# Antibody Fv mutations against a BON domain-containing protein

Target, a BON domain-containing protein: MRYEIRVEGHLSETLAKAFPELSRVEMSGQTVLYGPVVDEAHLYGLLARCQSLGLRVVEMRRLPE

Starting Fv, with each chain numbered sequentially: VH: QVQLVQSGAEVKKPGASVKVSCKASGYTFTDYDINWMRQAPGQGLEWMGWIDTFSGRTKYADKFQGRVTFTLDTSISTAYMELSRLRSDDTAVYYCARQVGPPLGFDYWGQGTLVTVSS VL: DVVMTQSPLSLPVTLGQPASISCRSSQSLSENHGTSLLHWYLQKPGQSPQLLIYKASERASGVPDRFSGSGSGTDFTLKISRVEAEDVGVYYCMQNFHGDPTFGQGTKLEIK

Predicted starting complex, target first:
Amino acid sequence: MRYEIRVEGHLSETLAKAFPELSRVEMSGQTVLYGPVVDEAHLYGLLARCQSLGLRVVEMRRLPE
Amino acid sequence: QVQLVQSGAEVKKPGASVKVSCKASGYTFTDYDINWMRQAPGQGLEWMGWIDTFSGRTKYADKFQGRVTFTLDTSISTAYMELSRLRSDDTAVYYCARQVGPPLGFDYWGQGTLVTVSS
Amino acid sequence: DVVMTQSPLSLPVTLGQPASISCRSSQSLSENHGTSLLHWYLQKPGQSPQLLIYKASERASGVPDRFSGSGSGTDFTLKISRVEAEDVGVYYCMQNFHGDPTFGQGTKLEIK
Repeated sequence: MRYEIRVEGHLSETLAKAFPELSRVEMSGQTVLYGPVVDEAHLYGLLARCQSLGLRVVEMRRLPE
Repeated sequence: QVQLVQSGAEVKKPGASVKVSCKASGYTFTDYDINWMRQAPGQGLEWMGWIDTFSGRTKYADKFQGRVTFTLDTSISTAYMELSRLRSDDTAVYYCARQVGPPLGFDYWGQGTLVTVSS
Repeated sequence: DVVMTQSPLSLPVTLGQPASISCRSSQSLSENHGTSLLHWYLQKPGQSPQLLIYKASERASGVPDRFSGSGSGTDFTLKISRVEAEDVGVYYCMQNFHGDPTFGQGTKLEIK
């Protein structure tokens, strides 16, 4: 499965390294983290990681293959 | 098949507004952003902004901020672009295009809508 | 904004001969795994743009293998191994890695 997670604003390089399995781009005032997600537990773990790092998640969507 | 079908050509006078529609088919509309571009006659492509079809969040290029509005009707898989206070240099072909995350760019484009602004 | 500079802006080519178009960005387009978010479009006369190449080197569905893309970072090249009449049009590079998407000025390919 592939997902994207959009967070508000710019993601510092230090915080970006907390998501080594995902790619990152800056898009129109957001940071988009995207890439492979193994299962639902991995997805919830990514969201918990965002929350624990103080990131404001504005959207999450499944990407087509 | 993925398609984006835009509304027909329009002729407007300076000071008027125009609203262009972009109807999507062949995919789940809310899974992809819609981007709007324009192209003046004989000129290159200019990005106008995007709309997140899931949340309705928008970003407008600075040049168009205050004159352009993007809206959605998700029940009919349709995006709209409205440009107000038209002037002659707004004469262009307007395009919608979808985007599936950053790595694929703008993979499908509408056929374009010619907007002519003349006095 | 990231500035995208194409060269040449006009490219007359003899049928059957190769063609090469350059695109340079003012900033690196490489994301954290080394992939460059640089895309190529062809706008044939009277048509909307169509995606040819994405991620610098990947051909879009239905694009003939005579089209190839290469490059990374700031320097990119689109090549056509043997130009055919249907290849006439304007070629644009576009980046969507930094800030707002930006296009190159376009390269008009014509048969001479």

All structures and binding effects here were predicted by computation, and none was measured.

## Round 1: light-chain Asn32Tyr

Light-chain Asn32Tyr, in CDR-L1, lowered predicted affinity relative to the starting design, which remained the reference (the best design so far). The asparagine had hydrogen bonded to the backbone of target Leu22 and Arg24 and rested against Ser23. The variant could not be placed reliably, but a bulky ring probably could not stand in for an amide so close to the target backbone.

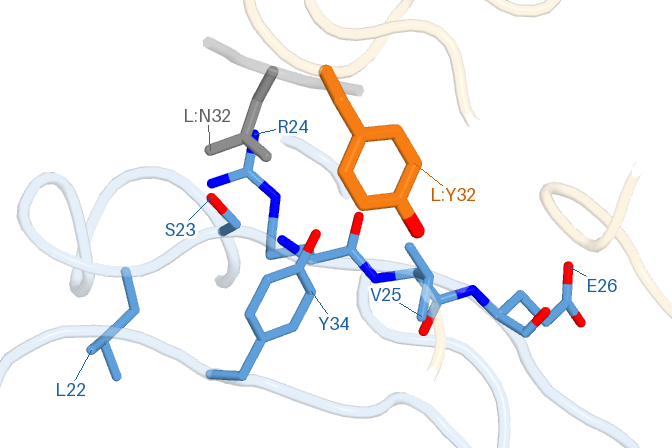
Light-chain Asn32Tyr overlaid on the reference pose, with the old side chain gray, the new one orange and target residues, including Leu22, Ser23 and Arg24, blue. In every panel, a dashed line is a polar contact in that particular model; some don't hold up in repeat predictions, and the text doesn't count them.

## Round 2: heavy-chain Pro102Glu and light-chain Glu31Asp

Predicted affinity fell when heavy-chain Pro102Glu was paired with light-chain Glu31Asp. The CDR-H3 proline had lain against target Val25, Val32 and Tyr34, while the CDR-L1 glutamate had hydrogen bonded to target Ser23. No dependable pose emerged. A charge on that hydrophobic patch could have been costly, as could the shorter reach of aspartate, and this round did not separate them.

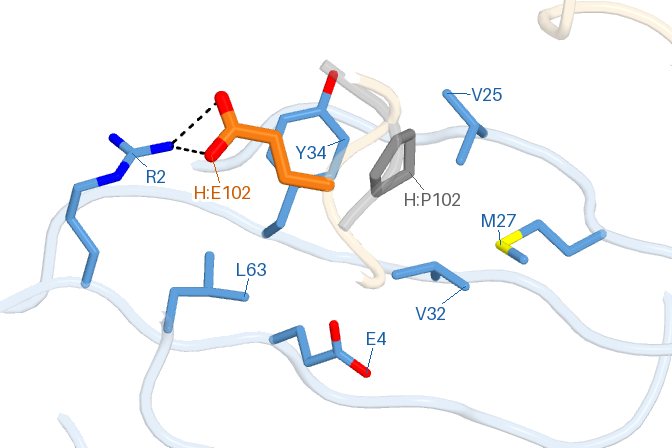
Heavy-chain Pro102Glu with target Val25, Met27, Val32 and Tyr34.

## Round 3: light-chain Asn32Gln

Light-chain Asn32Gln left predicted affinity about level and was not carried forward. Glutamine kept the hydrogen bond to the backbone of target Leu22 but gave up the contacts with Ser23 and Arg24. Light-chain Glu31 gained packing against target Ser23, while heavy-chain Tyr32 and Trp50 lost packing elsewhere. Set beside the tyrosine result, this suggested that keeping an amide mattered more than its exact length.

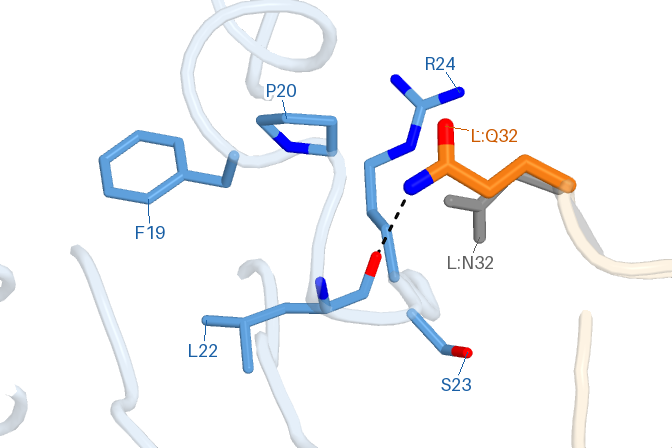
Light-chain Asn32Gln with target Pro20, Leu22, Ser23 and Arg24.

## Round 4: heavy-chain Trp50Tyr

With heavy-chain Trp50Tyr in CDR-H2, predicted affinity fell. Tryptophan had both hydrogen bonded to and leaned against target Ser28, a loop residue. Tyrosine's placement was uncertain. Although it too is an aromatic hydrogen-bond donor, its smaller ring and differently positioned donor may have fitted this site less well.

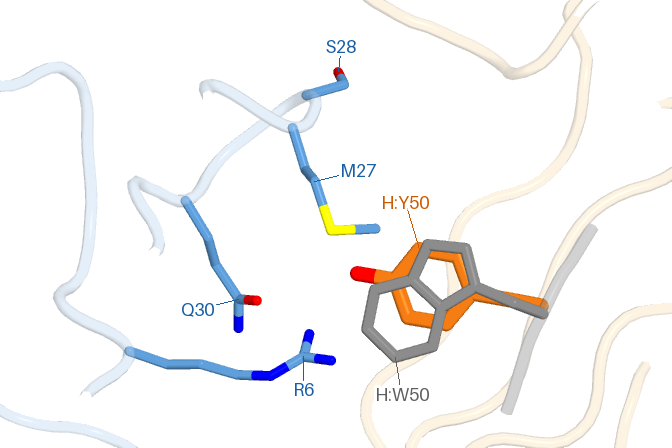
Heavy-chain Trp50Tyr with target Arg6, Met27, Ser28 and Gln30.

## Round 5: heavy-chain Pro102Asn

Heavy-chain Pro102Asn brought predicted affinity down. The model gave no trustworthy picture of what replaced proline's contacts with target Val25, Val32 and Tyr34. A polar amide was probably a poor partner for these strand residues, and removing proline's backbone constraint may also have loosened CDR-H3.

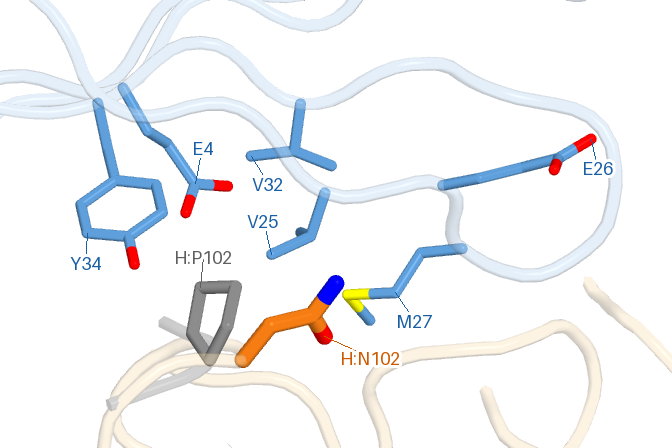
Heavy-chain Pro102Asn overlaid on the reference pose, with target Val25, Met27, Val32 and Tyr34.

## Round 6: heavy-chain Gly101Tyr

Predicted affinity fell after heavy-chain Gly101Tyr, also in CDR-H3. Glycine had only grazed target Glu4 and Leu63, but sparse contact does not guarantee room for a large side chain. Since the variant had no reliable pose, crowding by the ring remained an inference.

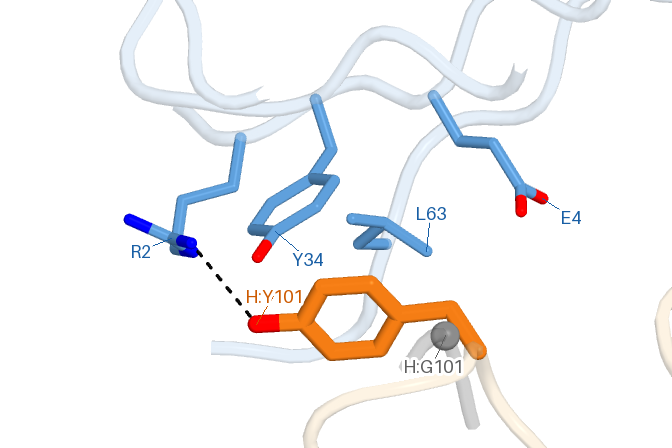
Heavy-chain Gly101Tyr with target Arg2, Glu4, Tyr34 and Leu63.

## Round 7: heavy-chain Gln99Asp

Heavy-chain Gln99Asp, at the start of CDR-H3, reduced predicted affinity. Glutamine had made only marginal contact with target Met27, and the variant's binding geometry was unresolved, so the contacts did not explain the result. An effect on the loop's own shape was one possibility.

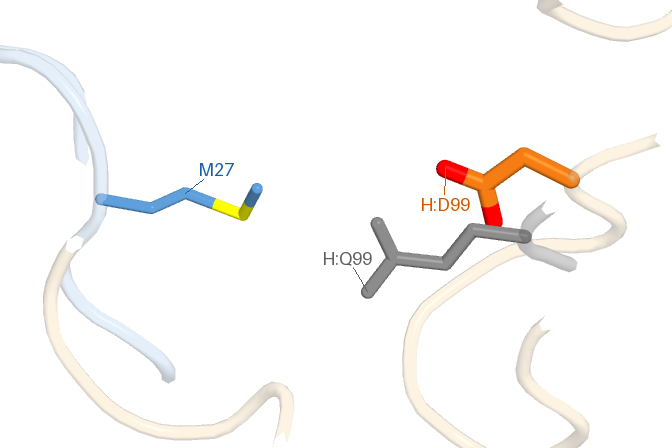
Heavy-chain Gln99Asp with target Met27.

## Round 8: heavy-chain Pro103Phe

The heavy-chain Pro103Phe variant fell below the reference in predicted affinity. This CDR-H3 proline had sat against target Tyr34. Phenylalanine can pair well with a tyrosine ring, but no convincing arrangement was found here. Proline's compact shape and restricted backbone may have counted for more than extra hydrophobic surface.

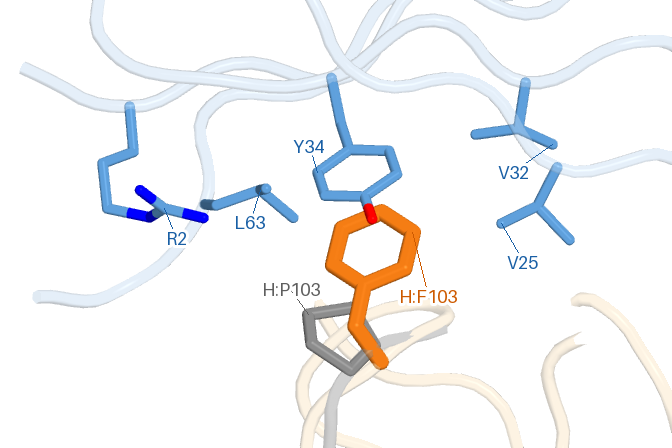
Heavy-chain Pro103Phe with target Val25, Val32 and Tyr34.

## Round 9: heavy-chain Arg57Leu and Gly101Ser

Together, heavy-chain Arg57Leu and Gly101Ser raised predicted affinity, and this variant became the reference. In CDR-H2, leucine gave up arginine's salt bridge with target Glu8 but stayed against Gln30. In CDR-H3, serine hydrogen bonded to target Glu4 and packed against Leu63, residues that glycine had hardly reached.

Elsewhere, heavy-chain Val100 gained a backbone hydrogen bond to target Arg61, and heavy-chain Leu104 took over from heavy-chain Tyr32 against target Pro64. Heavy-chain Pro102 lost its packing with target Val32 and Tyr34. A small hydroxyl side chain facing a carboxylate was a plausible benefit, though this round alone could not assign credit to either mutation.

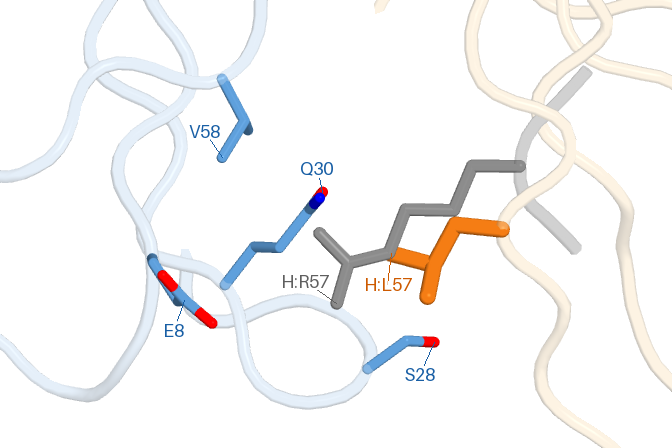
Heavy-chain Arg57Leu with target Glu8, Ser28, Gln30 and Val58.

## Round 10: heavy-chain Asp33Trp

Heavy-chain Asp33Trp made predicted affinity fall sharply. The CDR-H1 aspartate had formed salt bridges with target Arg6 and Arg61, both on strands. The variant could not be positioned with confidence, but the likely cost was clear: tryptophan removed a countercharge for those arginines and put a large ring in its place.

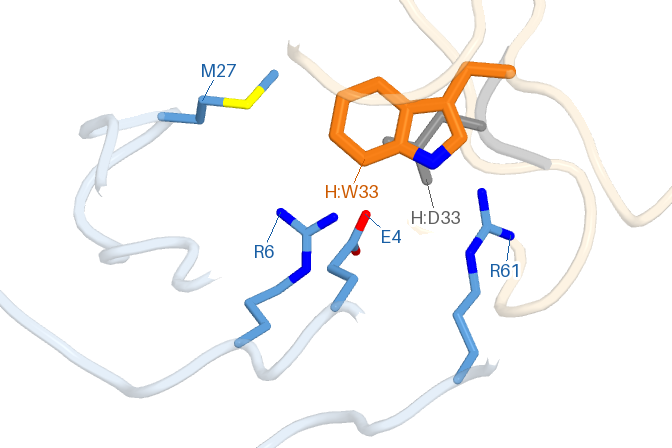
Heavy-chain Asp33Trp with target Glu4, Arg6, Met27 and Arg61.

## Round 11: heavy-chain Leu104Tyr

Predicted affinity rose with heavy-chain Leu104Tyr, which joined the reference. The CDR-H3 leucine had contacted only target Pro64. Tyrosine kept that packing, extended it to target Leu63, and hydrogen bonded to target Arg2 and the Pro64 backbone. A ring with a polar tip seemed well suited to a spot where nonpolar residues bordered a charged one. The new pose also left light-chain Lys55 near target Arg2, bringing like charges together.

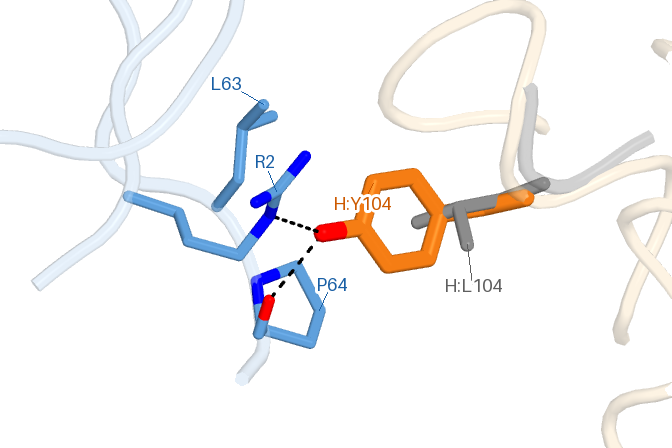
Heavy-chain Leu104Tyr with target Arg2, Leu63 and Pro64.

## Round 12: heavy-chain Val100Gln and light-chain His33Met

Combining heavy-chain Val100Gln with light-chain His33Met lowered predicted affinity, so neither was kept. Valine had nestled against target Leu63 and Pro64 while its backbone hydrogen bonded to Arg61; glutamine held no consistent contact. In CDR-L1, methionine lay against target Leu22 and Ser23 but lacked histidine's hydrogen bonds to Ser23 and the Pro20 backbone.

Heavy-chain Trp50 and light-chain Glu31 and Asn32 also lost packing. Either mutation could have been responsible, since one put a polar group at a nonpolar site and the other did the reverse.

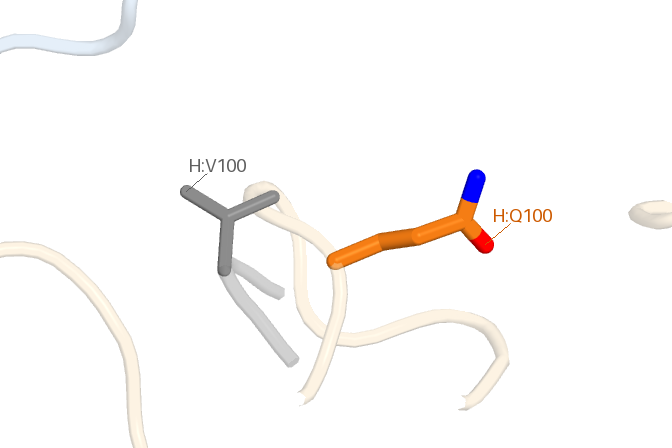
Heavy-chain Val100Gln, with the reference binder overlaid on the new pose and no target residue near enough to draw.

## Round 13: heavy-chain Ser101Gly

Restoring glycine through heavy-chain Ser101Gly caused predicted affinity to fall, and serine stayed. The hydrogen bond to target Glu4 and the packing against Leu63 dwindled to glancing contacts. Heavy-chain Val100 lost its backbone bond to target Arg61, and heavy-chain Trp50 its packing with target Ser28.

Heavy-chain Pro102 regained target Val32 and Tyr34, and light-chain Lys55 no longer sat near target Arg2, but these changes evidently did not compensate. Because heavy-chain Leu57 was retained, this round showed that serine contributed in its own right, probably through its hydroxyl.

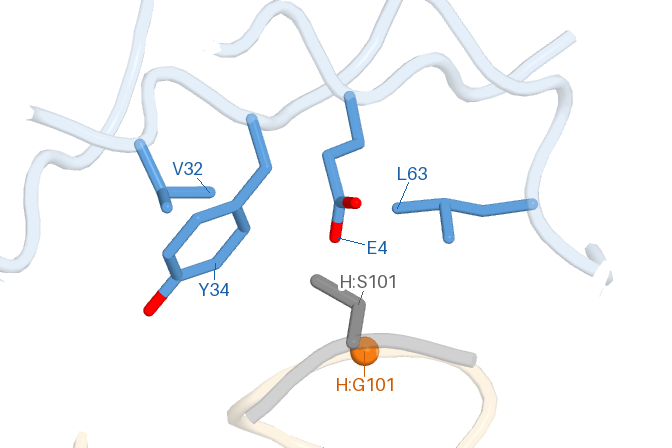
Heavy-chain Ser101Gly with target Glu4, Val32, Tyr34 and Leu63.

## Round 14: light-chain Lys55Phe

Light-chain Lys55Phe, in CDR-L2, produced a rise in predicted affinity and a new reference. Lysine had been close to target Arg2, whereas phenylalanine made no persistent target contact, so relief of charge repulsion was the simplest interpretation.

The heavy-chain contacts shifted too. Heavy-chain Leu57 and the Thr58 backbone engaged target Ser28, and heavy-chain Asp33 came near the similarly charged target Glu59. Heavy-chain Ser101 lost its packing with target Leu63, and heavy-chain Tyr104 its contacts with target Pro64.

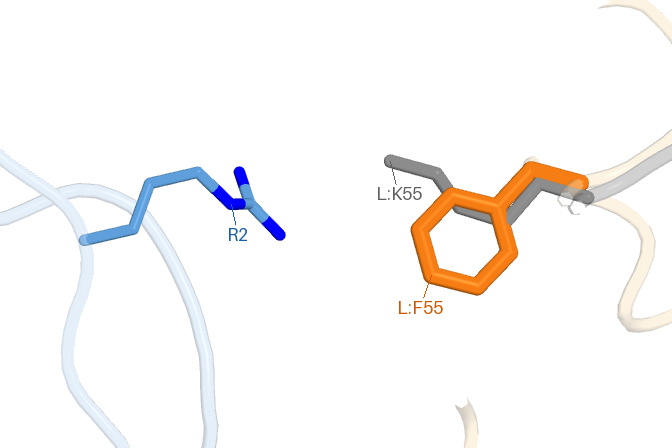
Light-chain Lys55Phe with target Arg2.

## Round 15: heavy-chain Pro102Tyr

Predicted affinity fell steeply with heavy-chain Pro102Tyr. In this reference, proline lay against target Met27 and Val32; tyrosine met Val25 and Met27 instead. Heavy-chain Leu57 and Lys59 lost packing with target Ser28 and Met27 respectively, although light-chain Asn32 gained contacts with target Arg24. Taken with the asparagine variant, and less directly the glutamate one, this suggested a need for proline's small, rigid, nonpolar ring.

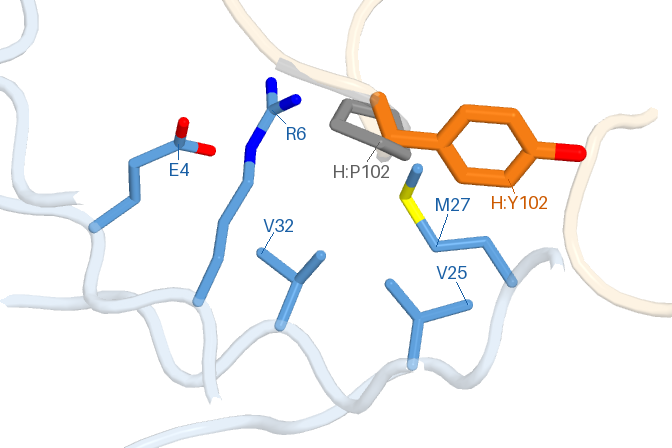
Heavy-chain Pro102Tyr with target Val25, Met27 and Val32.

## Round 16: heavy-chain Val100Lys

Heavy-chain Val100Lys led to a large fall in predicted affinity. Valine had fitted against target Leu63 and Pro64, with its backbone bonded to Arg61, and the lysine variant yielded no credible pose. A long, positive side chain probably suited neither the nonpolar contact nor the nearby target arginines.

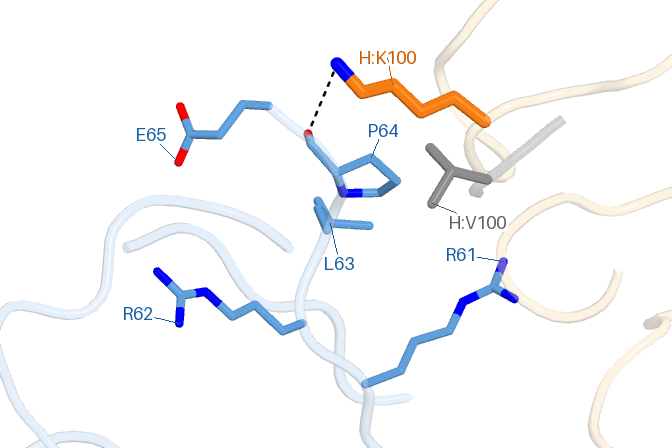
Heavy-chain Val100Lys with target Arg61, Arg62, Leu63, Pro64 and Glu65.

## Round 17: heavy-chain Thr58Asp and Val100Leu

With heavy-chain Thr58Asp and Val100Leu, predicted affinity fell far below the reference. Both positions kept their contacts: the CDR-H2 aspartate's backbone still bonded to target Ser28, and leucine still engaged target Arg61, Leu63 and Pro64.

The differences lay elsewhere. Heavy-chain Asp52 lost its salt bridge with target Arg61, heavy-chain Lys59 lost target Met27, and heavy-chain Asp33 was no longer near target Glu59. The added charge or the larger side chain may have disturbed the salt-bridge network, but neither mutation was tested alone.

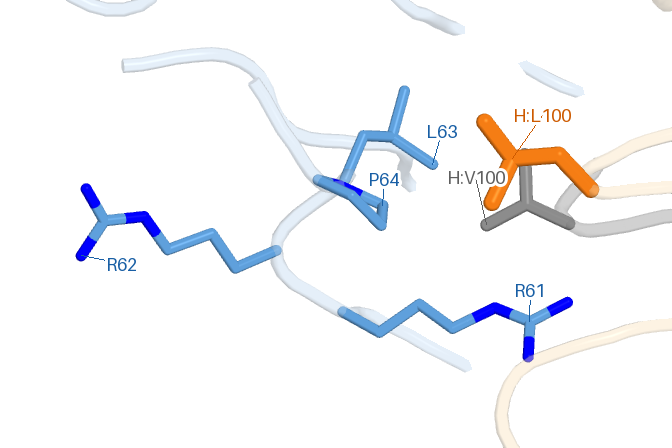
Heavy-chain Val100Leu with target Arg61, Arg62, Leu63 and Pro64.

## The best design and what the target wants

The round 14 variant was the best overall, with predicted affinity far above the start. It carried heavy-chain Arg57Leu, Gly101Ser and Leu104Tyr, plus light-chain Lys55Phe.

Final Fv: VH: QVQLVQSGAEVKKPGASVKVSCKASGYTFTDYDINWMRQAPGQGLEWMGWIDTFSGLTKYADKFQGRVTFTLDTSISTAYMELSRLRSDDTAVYYCARQVSPPYGFDYWGQGTLVTVSS VL: DVVMTQSPLSLPVTLGQPASISCRSSQSLSENHGTSLLHWYLQKPGQSPQLLIYFASERASGVPDRFSGSGSGTDFTLKISRVEAEDVGVYYCMQNFHGDPTFGQGTKLEIK

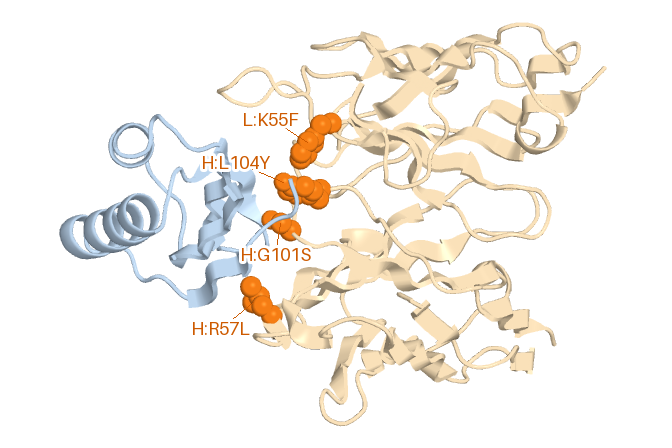
The final complex, with the target pale blue, the binder pale orange and side chains that differ from the start as orange spheres.

The predictions favored an acidic patch facing target Arg6 and Arg61, supplied by heavy-chain Asp33 and Asp52, although only Asp33 was tested directly. In heavy-chain CDR-H3, they favored compact, nonpolar Val100 against target Leu63 and Pro64, a small hydrogen-bond donor at 101 for target Glu4, and prolines at 102 and 103 over target Val25, Met27, Val32 and Tyr34. Tyrosine at heavy-chain 104 served both target Arg2 and Leu63. Tryptophan was preferred to tyrosine at heavy-chain 50, while the separate value of heavy-chain Leu57 remained unknown.

On the light chain, the favored pattern was hydrogen-bonding side chains at 31 to 33, including an amide at 32, along target Pro20, Leu22 and Ser23, with an uncharged residue at light-chain 55. The predictions argued against positive charge near the target's arginines, replacing either CDR-H3 proline or shortening heavy-chain Gln99 to aspartate, and putting large rings at heavy-chain 33 or 101 or light-chain 32.